The target was a bacterial acetyltransferase.

Target sequence: MIGNDVWIGYGATIMPGINIGDGAIIGAQSVVTRDVPSYRIVGGNPAQEIRKRFEDSMIEDLLNIRWWDWDIQKITRHLHAICGADIEVLRRAFDSE

Starting minibinder sequence: SKFRFIVEGDPKDGEKVAKGEMTLVDAAKKTADFLKKNGYTNLTITEKNDDVTIKSKRIRILIVLLPDNSLKFLVFKN

Co-folded model of the target and the binder:
Amino acid sequence: MIGNDVWIGYGATIMPGINIGDGAIIGAQSVVTRDVPSYRIVGGNPAQEIRKRFEDSMIEDLLNIRWWDWDIQKITRHLHAICGADIEVLRRAFDSE
Amino acid sequence: SKFRFIVEGDPKDGEKVAKGEMTLVDAAKKTADFLKKNGYTNLTITEKNDDVTIKSKRIRILIVLLPDNSLKFLVFKN
């Protein structure tokens, strides 16, 4: 099962039955053979944890904003901020739209 | 529809699409093959008014070419 705000790099392989936690990043060309905890970056074959994606305060902000619950038009409109993790832009879009 | 996750396209494909050397349908086929390997079956590719989407009963996928020529496949749950 693949969580919310997961980013899967080109050419990655996720073995059957694997759970990918919210906010995880799967590196390009990686082979994921074990569950990936939330907000971890993994890479390689077999994939190993590289680091945590964000500081805890940033993770908390993203979990409150929940941009993945926005409609398609709003997500597409703010895709640059989503890709760049620009929390200030995302917070403003959450508050005003 | 509820957003789930993003699949990155092949960097070379985004450049080719931007130059008109490859179609969005061709790029969508490569990503559909990846999704099939990861348990997303019965995918169809549709083209309407120059928009290309990938769909099944469970999901819908929008294809976005960003200004930096990267391809993103935004996966939504139906």

Every structure and every effect on binding described here was predicted by computation, and none was measured.

## Round 1: position 66

Binder leucine 66, which lay against the target's helical Leu79, was mutated to arginine. The mutation was expected to make little difference, and the starting design remained the baseline. Arg66 found no steady partner, and binder Val7, Phe34 and Asn38 lost contacts, which apparently contributed little.

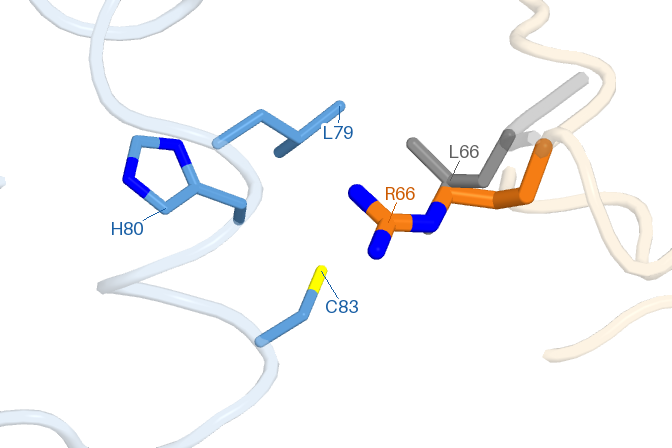
Leucine 66 to arginine, with the old side chain gray, the new one orange, and target Leu79, His80 and Cys83 blue. Throughout, dashed lines are the polar contacts of just the one model drawn; the description keeps to bonds found in a majority of the models.

## Round 2: positions 64 and 67

Valine 64 to alanine was paired with proline 67 to aspartate. The valine had touched target Leu79, while the loop proline had no regular contact. The pair was expected neither to help nor to hurt, and was set aside. Ala64 only grazed Leu79 and Asp67 met target His80, so a loss and a gain may have cancelled. Binder Asp10 also lost its hydrogen bond to target Tyr10.

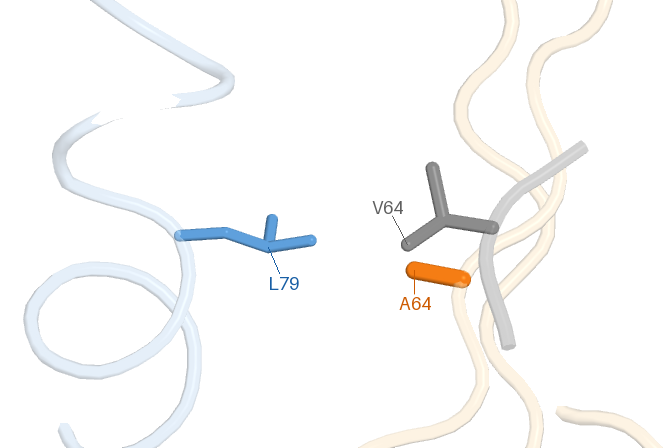
Valine 64 to alanine beside target Leu79.

## Round 3: positions 9 and 10

Glycine 9 to isoleucine and aspartate 10 to methionine altered a binder loop at target Tyr10, which the glycine had brushed and the aspartate had hydrogen-bonded. Together they were expected to hurt badly. No reliable binding arrangement emerged, perhaps because the loop could not accommodate larger hydrophobic residues.

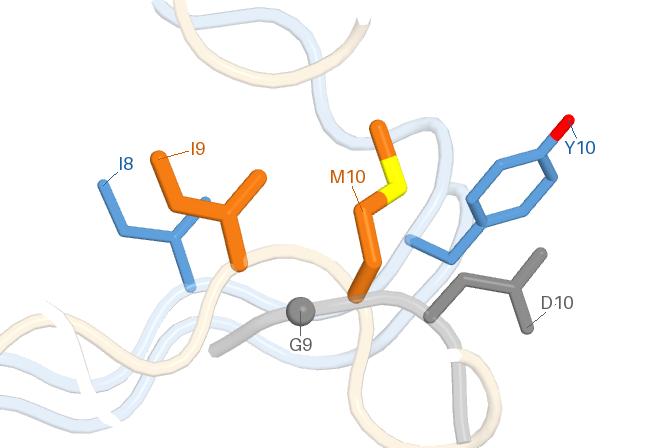
Glycine 9 to isoleucine and aspartate 10 to methionine near target Ile8 and Tyr10.

## Round 4: position 76

Phenylalanine 76 to tryptophan enlarged a binder ring that rested on target Ile72. This was expected to hurt. The binder's placement became uncertain, so crowding against the target helix was only a possible explanation.

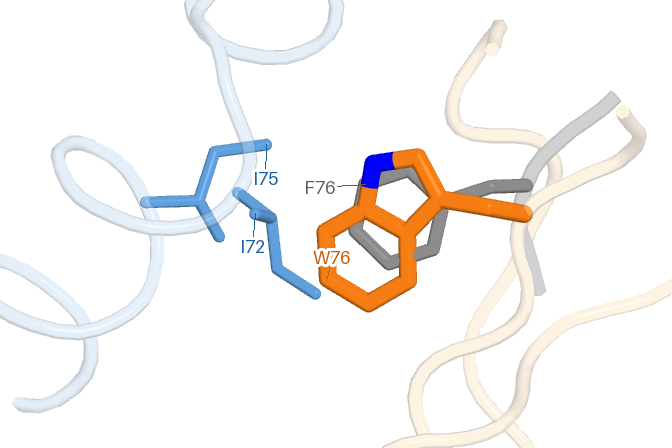
Phenylalanine 76 to tryptophan beside target Ile72 and Ile75.

## Round 5: positions 3 and 34

Binder phenylalanines 3 and 34 were both mutated to tyrosine. The first had nestled against target Trp67, Trp68 and Ile75, the second against target Ile8 and Ala12. The combination was expected to hurt, and the complex could not be modelled with confidence. Burying a hydroxyl without a hydrogen-bond partner might have been costly at either site.

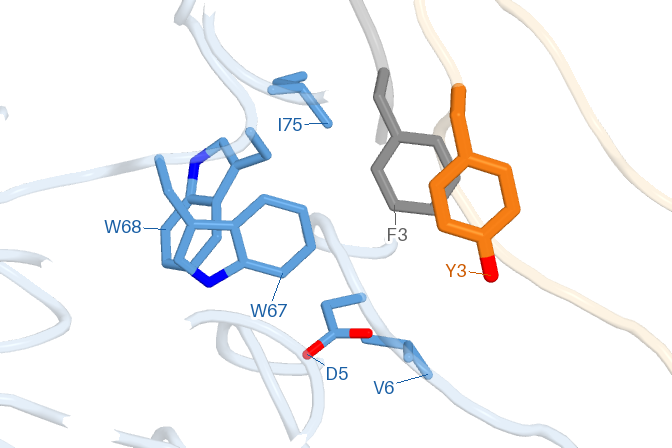
Phenylalanine 3 to tyrosine among target Trp67, Trp68 and Ile75.

## Round 6: position 76

Phenylalanine 76 to glutamine replaced the ring on target Ile72 with a flexible, polar side chain. It was expected to help, and the variant became the baseline.

Gln76 hardly reached Ile72, but the binder's first strand changed partners. Its Phe3 left target Trp67, Trp68 and Ile75, while its Arg4 gained hydrogen bonds to the backbone of target Trp68 and Trp70 and, through its own backbone, to target Asn4. Removing the ring may have made room for the arginine, which would also fit the poor showing of tryptophan.

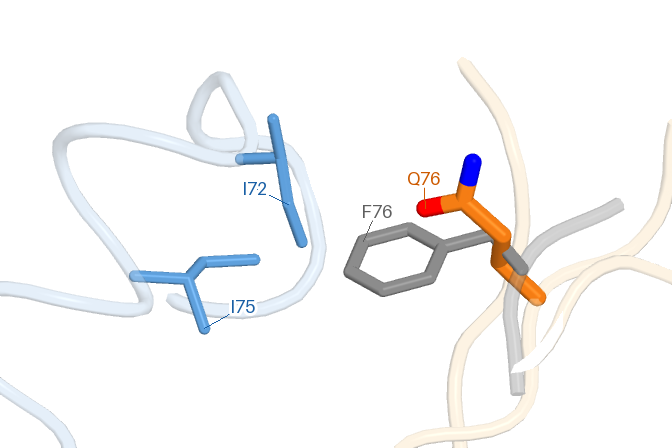
Phenylalanine 76 to glutamine beside target Ile72 and Ile75.

## Round 7: positions 62 and 76

Leucine 62 to glutamine came with glutamine 76 to phenylalanine. Both old residues had touched target Ile72, the glutamine only faintly. The pair was expected to hurt. Gln62 still met Ile72 and Phe76 reached target Ile72 and Ile75, but binder Arg4 lost contacts with target Asn4, Trp70 and Ile75. The ring seemed to compete with the arginine, although Gln62 could have shared the blame.

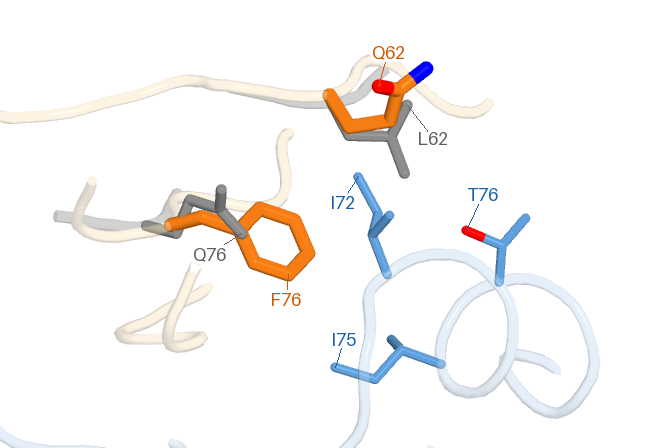
Leucine 62 to glutamine and glutamine 76 to phenylalanine near target Ile72, Ile75 and Thr76.

## Round 8: position 6

Binder isoleucine 6 was mutated to valine. Its backbone had paired with target Val6 and Ile8, and its side chain had touched target Trp7 and Trp67. Losing this one carbon was expected to hurt. Valine kept the backbone bonds and Trp7 but missed Trp67, suggesting that side-chain reach mattered. Binder Lys2 also came near target Arg66, a possible source of repulsion.

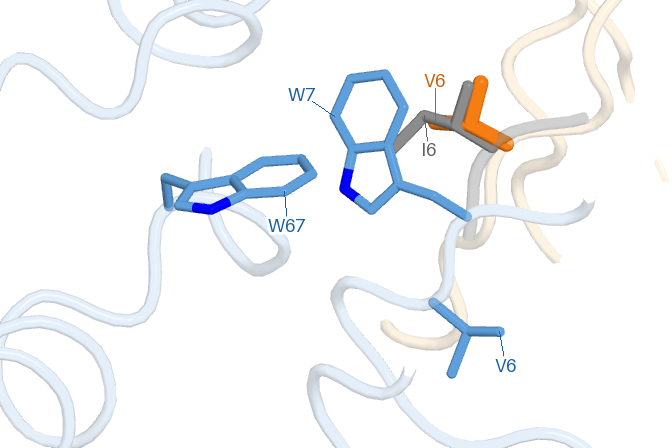
Isoleucine 6 to valine with target Val6, Trp7 and Trp67.

## Round 9: position 3

Phenylalanine 3 to arginine replaced a ring that by now only skimmed target Ile2, Gly3 and Asn4. This mutation was expected to help greatly and entered the baseline. Arg3 lay against target Met1 and hydrogen-bonded to the backbone of target Ile2. A long hydrogen-bond donor probably suited this stretch of backbone better than an underused ring.

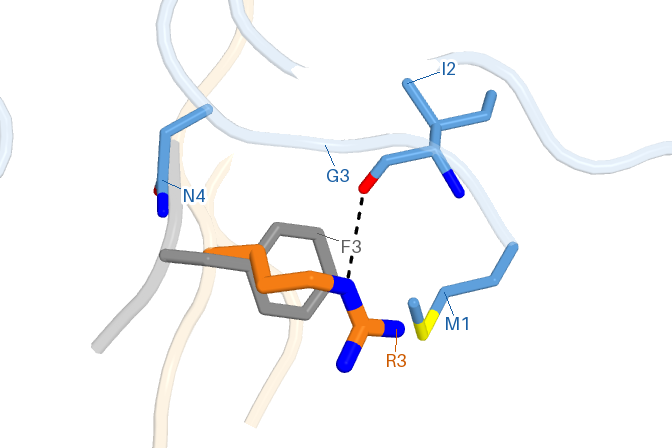
Phenylalanine 3 to arginine beside target Met1, Ile2, Gly3 and Asn4.

## Round 10: positions 4 and 10

Arginine 4 to asparagine was combined with aspartate 10 to isoleucine. The arginine had bonded to target Asn4, Asp5, Trp68 and Trp70, and the aspartate to target Tyr10. These mutations were expected to hurt severely, and left no dependable model of the complex. Asparagine was probably too short to span the arginine's partners, but its effect could not be separated from the isoleucine's.

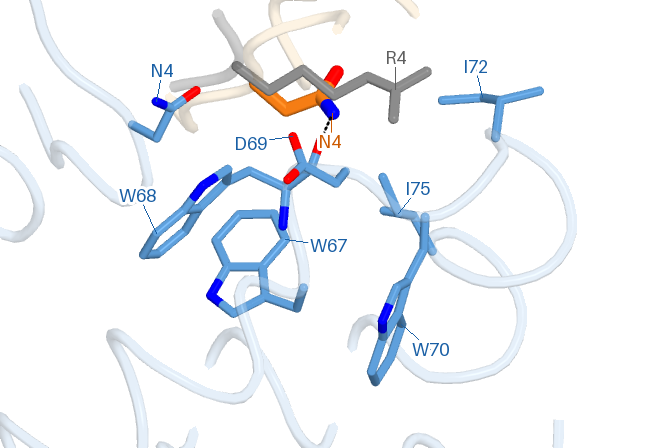
Arginine 4 to asparagine near target Asn4, Trp68, Trp70 and Ile75.

## Round 11: positions 3 and 5

Arginine 3 to methionine accompanied phenylalanine 5 to serine. The arginine had engaged target Met1 and Ile2, while the phenylalanine had covered target Ile2, Val6 and Ile8. The pair was expected to hurt a great deal, and the binder had no convincing placement. Loss of the hydrogen bond, the hydrophobic cover or both could have been responsible.

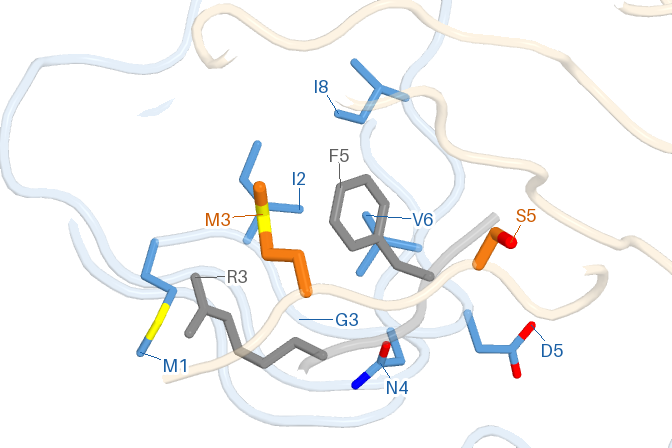
Arginine 3 to methionine and phenylalanine 5 to serine along target Met1, Ile2, Val6 and Ile8.

## Round 12: position 10

Binder aspartate 10, which touched and hydrogen-bonded to target Tyr10, was mutated to phenylalanine. The swap was expected to hurt. The new ring contacted the tyrosine without the bond, and its hydrophobic bulk may have been ill suited to this loop.

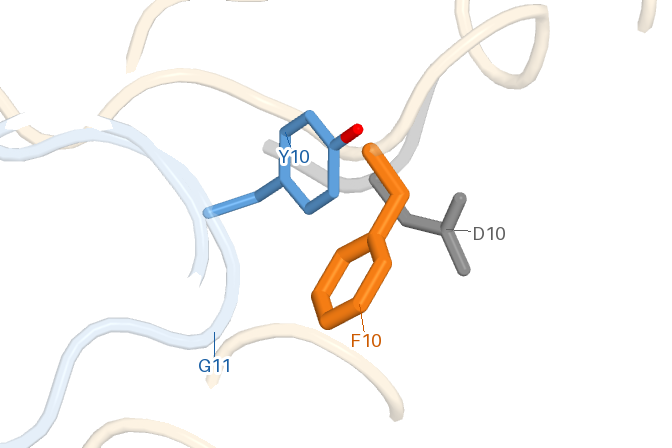
Aspartate 10 to phenylalanine beside target Tyr10 and Gly11.

## Round 13: position 66

Leucine 66 to isoleucine reshaped a side chain that sat on target Leu79 and Cys83. No real change was expected, so leucine stayed. Ile66 kept only the Cys83 contact, again suggesting that reaching Leu79 from here was dispensable.

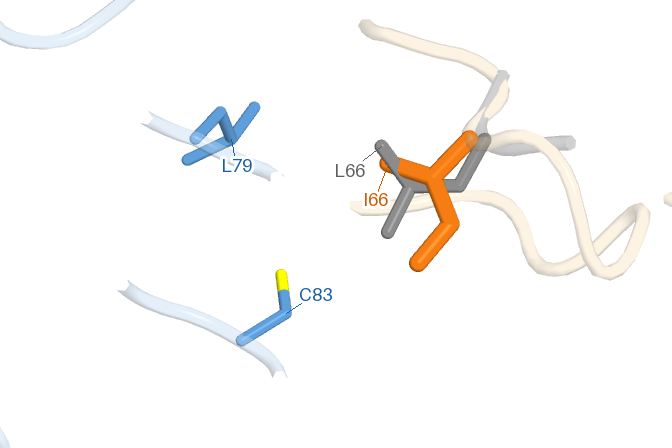
Leucine 66 to isoleucine with target Leu79 and Cys83.

## Round 14: positions 8 and 10

Glutamate 8 to isoleucine was made with aspartate 10 to valine. The glutamate had paired backbones with target Ile8 and touched target Gly9, next to the aspartate's bond with target Tyr10. The combination was expected to hurt heavily. No trustworthy structure resulted, but two branched hydrophobic residues may have been a poor replacement for this acidic end of the strand and its loop.

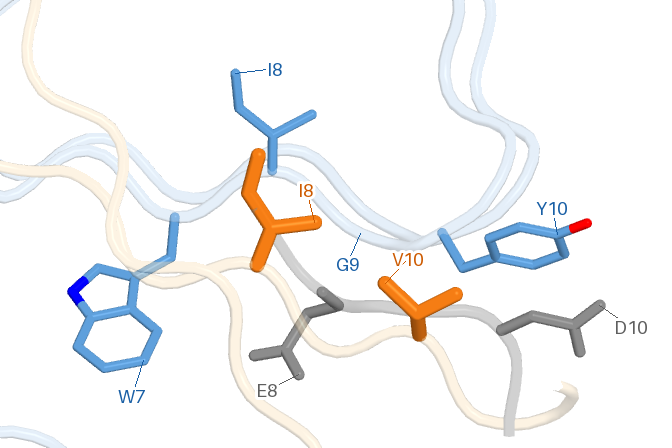
Glutamate 8 to isoleucine and aspartate 10 to valine, overlaid on the baseline's pose, near target Trp7, Ile8, Gly9 and Tyr10.

## Round 15: position 10

Aspartate 10 to serine shortened the binder's hydrogen-bond partner for target Tyr10. The expected effect was neutral, and the baseline kept aspartate. Serine touched the tyrosine without bonding to it. Since phenylalanine had also lost the bond and fared worse, small size or polarity probably mattered more than the bond itself.

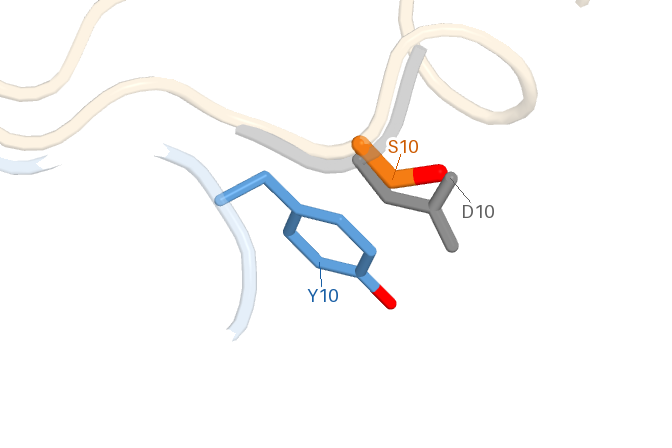
Aspartate 10 to serine beside target Tyr10.

## Round 16: positions 51 and 66

Aspartate 51 to serine was joined by leucine 66 to methionine. The aspartate had lightly touched target Thr76, and the leucine had rested on target Leu79 and Cys83. The pair was expected to help, and both were carried forward. Ser51 had no lasting contact and Met66 kept leucine's partners, so the contacts did not explain the gain.

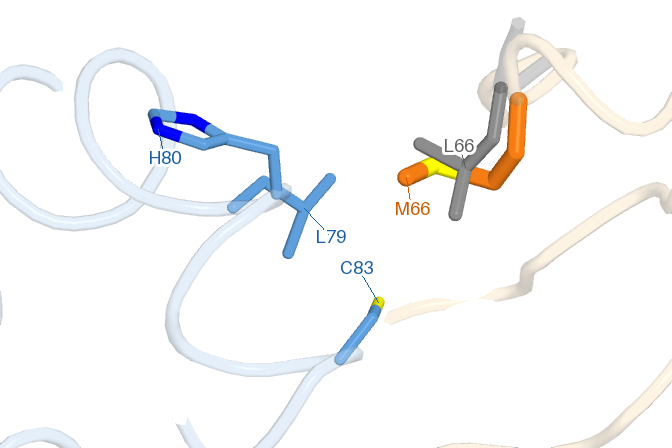
Leucine 66 to methionine near target Leu79, His80 and Cys83.

## Round 17: positions 51 and 66

Serine 51 to isoleucine and methionine 66 to arginine changed the same two sites, one unengaged and the other against target Leu79 and Cys83. Together they were expected to help, giving a new baseline.

Ile51 reached target Leu79. Arg66 lay along target His80 and Cys83 and hydrogen-bonded to the histidine's side chain and backbone. Arginine had been neutral here in round 1, so its value may have depended on its surroundings, though neither mutation could take sole credit.

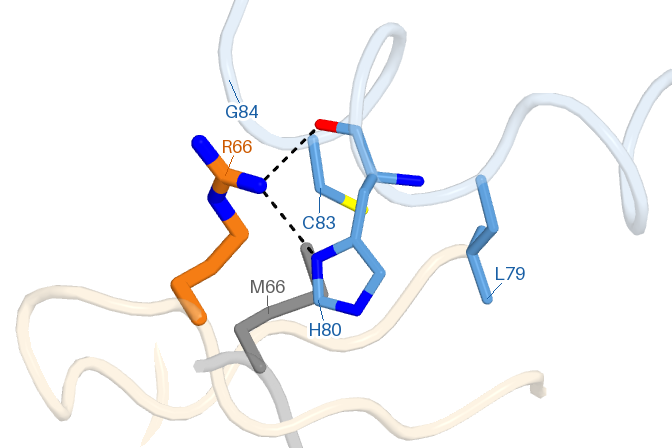
Methionine 66 to arginine with target Leu79, His80, Cys83 and Gly84.

## Round 18: position 51

Isoleucine 51 to aspartate restored the starting residue at a site now touching target Leu79. The reversal was expected to hurt, and isoleucine was retained. Asp51 merely brushed target Thr76, and binder Arg4, Glu8 and Arg60 lost contacts. With Arg66 unchanged, this suggested that a hydrophobic side chain suited Leu79 better than a charged one.

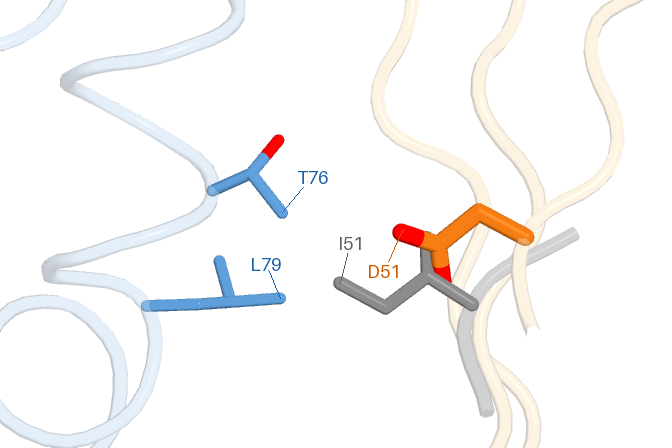
Isoleucine 51 to aspartate beside target Thr76 and Leu79.

## What the predictions favored

The best design came from round 17 and was predicted to bind far better than the start. It differed by phenylalanine 3 to arginine, aspartate 51 to isoleucine, leucine 66 to arginine and phenylalanine 76 to glutamine.

Final sequence: SKRRFIVEGDPKDGEKVAKGEMTLVDAAKKTADFLKKNGYTNLTITEKNDIVTIKSKRIRILIVLRPDNSLKFLVQKN

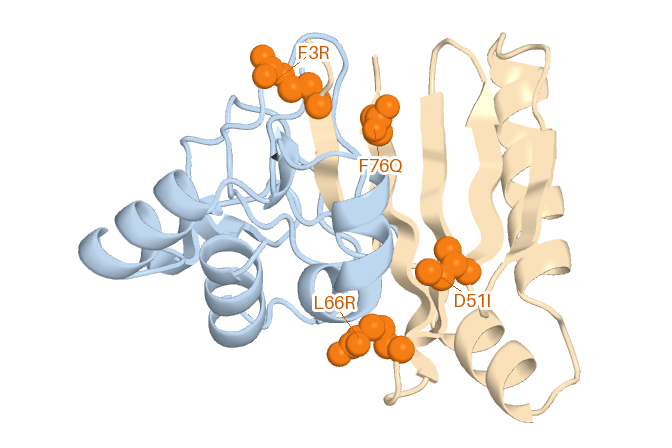
The final complex, with the target pale blue, the binder pale orange and side chains that differ from the start as orange spheres.

The predictions favored a binder strand pairing its backbone with target Asp5, Val6 and Ile8. Along it, hydrophobic Phe5 covered target Ile2, Val6 and Ile8, and isoleucine outperformed valine at position 6, beside target Trp7. Arginine was favored at binder position 3, near the start of the target chain, and Arg4 reached the backbone of target Trp68 and Trp70 once position 76 held glutamine.

Against the target's Leu79 to Cys83 stretch, the preferred surface was hydrophobic, formed by binder Ile51, Leu62, Val64 and Leu74, with Arg66 bonding to target His80. Beside target Tyr10, binder position 10 did best with a small polar residue, aspartate or serine.

The predictions argued against aromatic rings at binder positions 3, 10 and 76, and against aspartate at 51. The largest predicted losses came from paired mutations that made positions 8 to 10 more hydrophobic or removed Arg4 or Phe5, although the individual costs were not separated.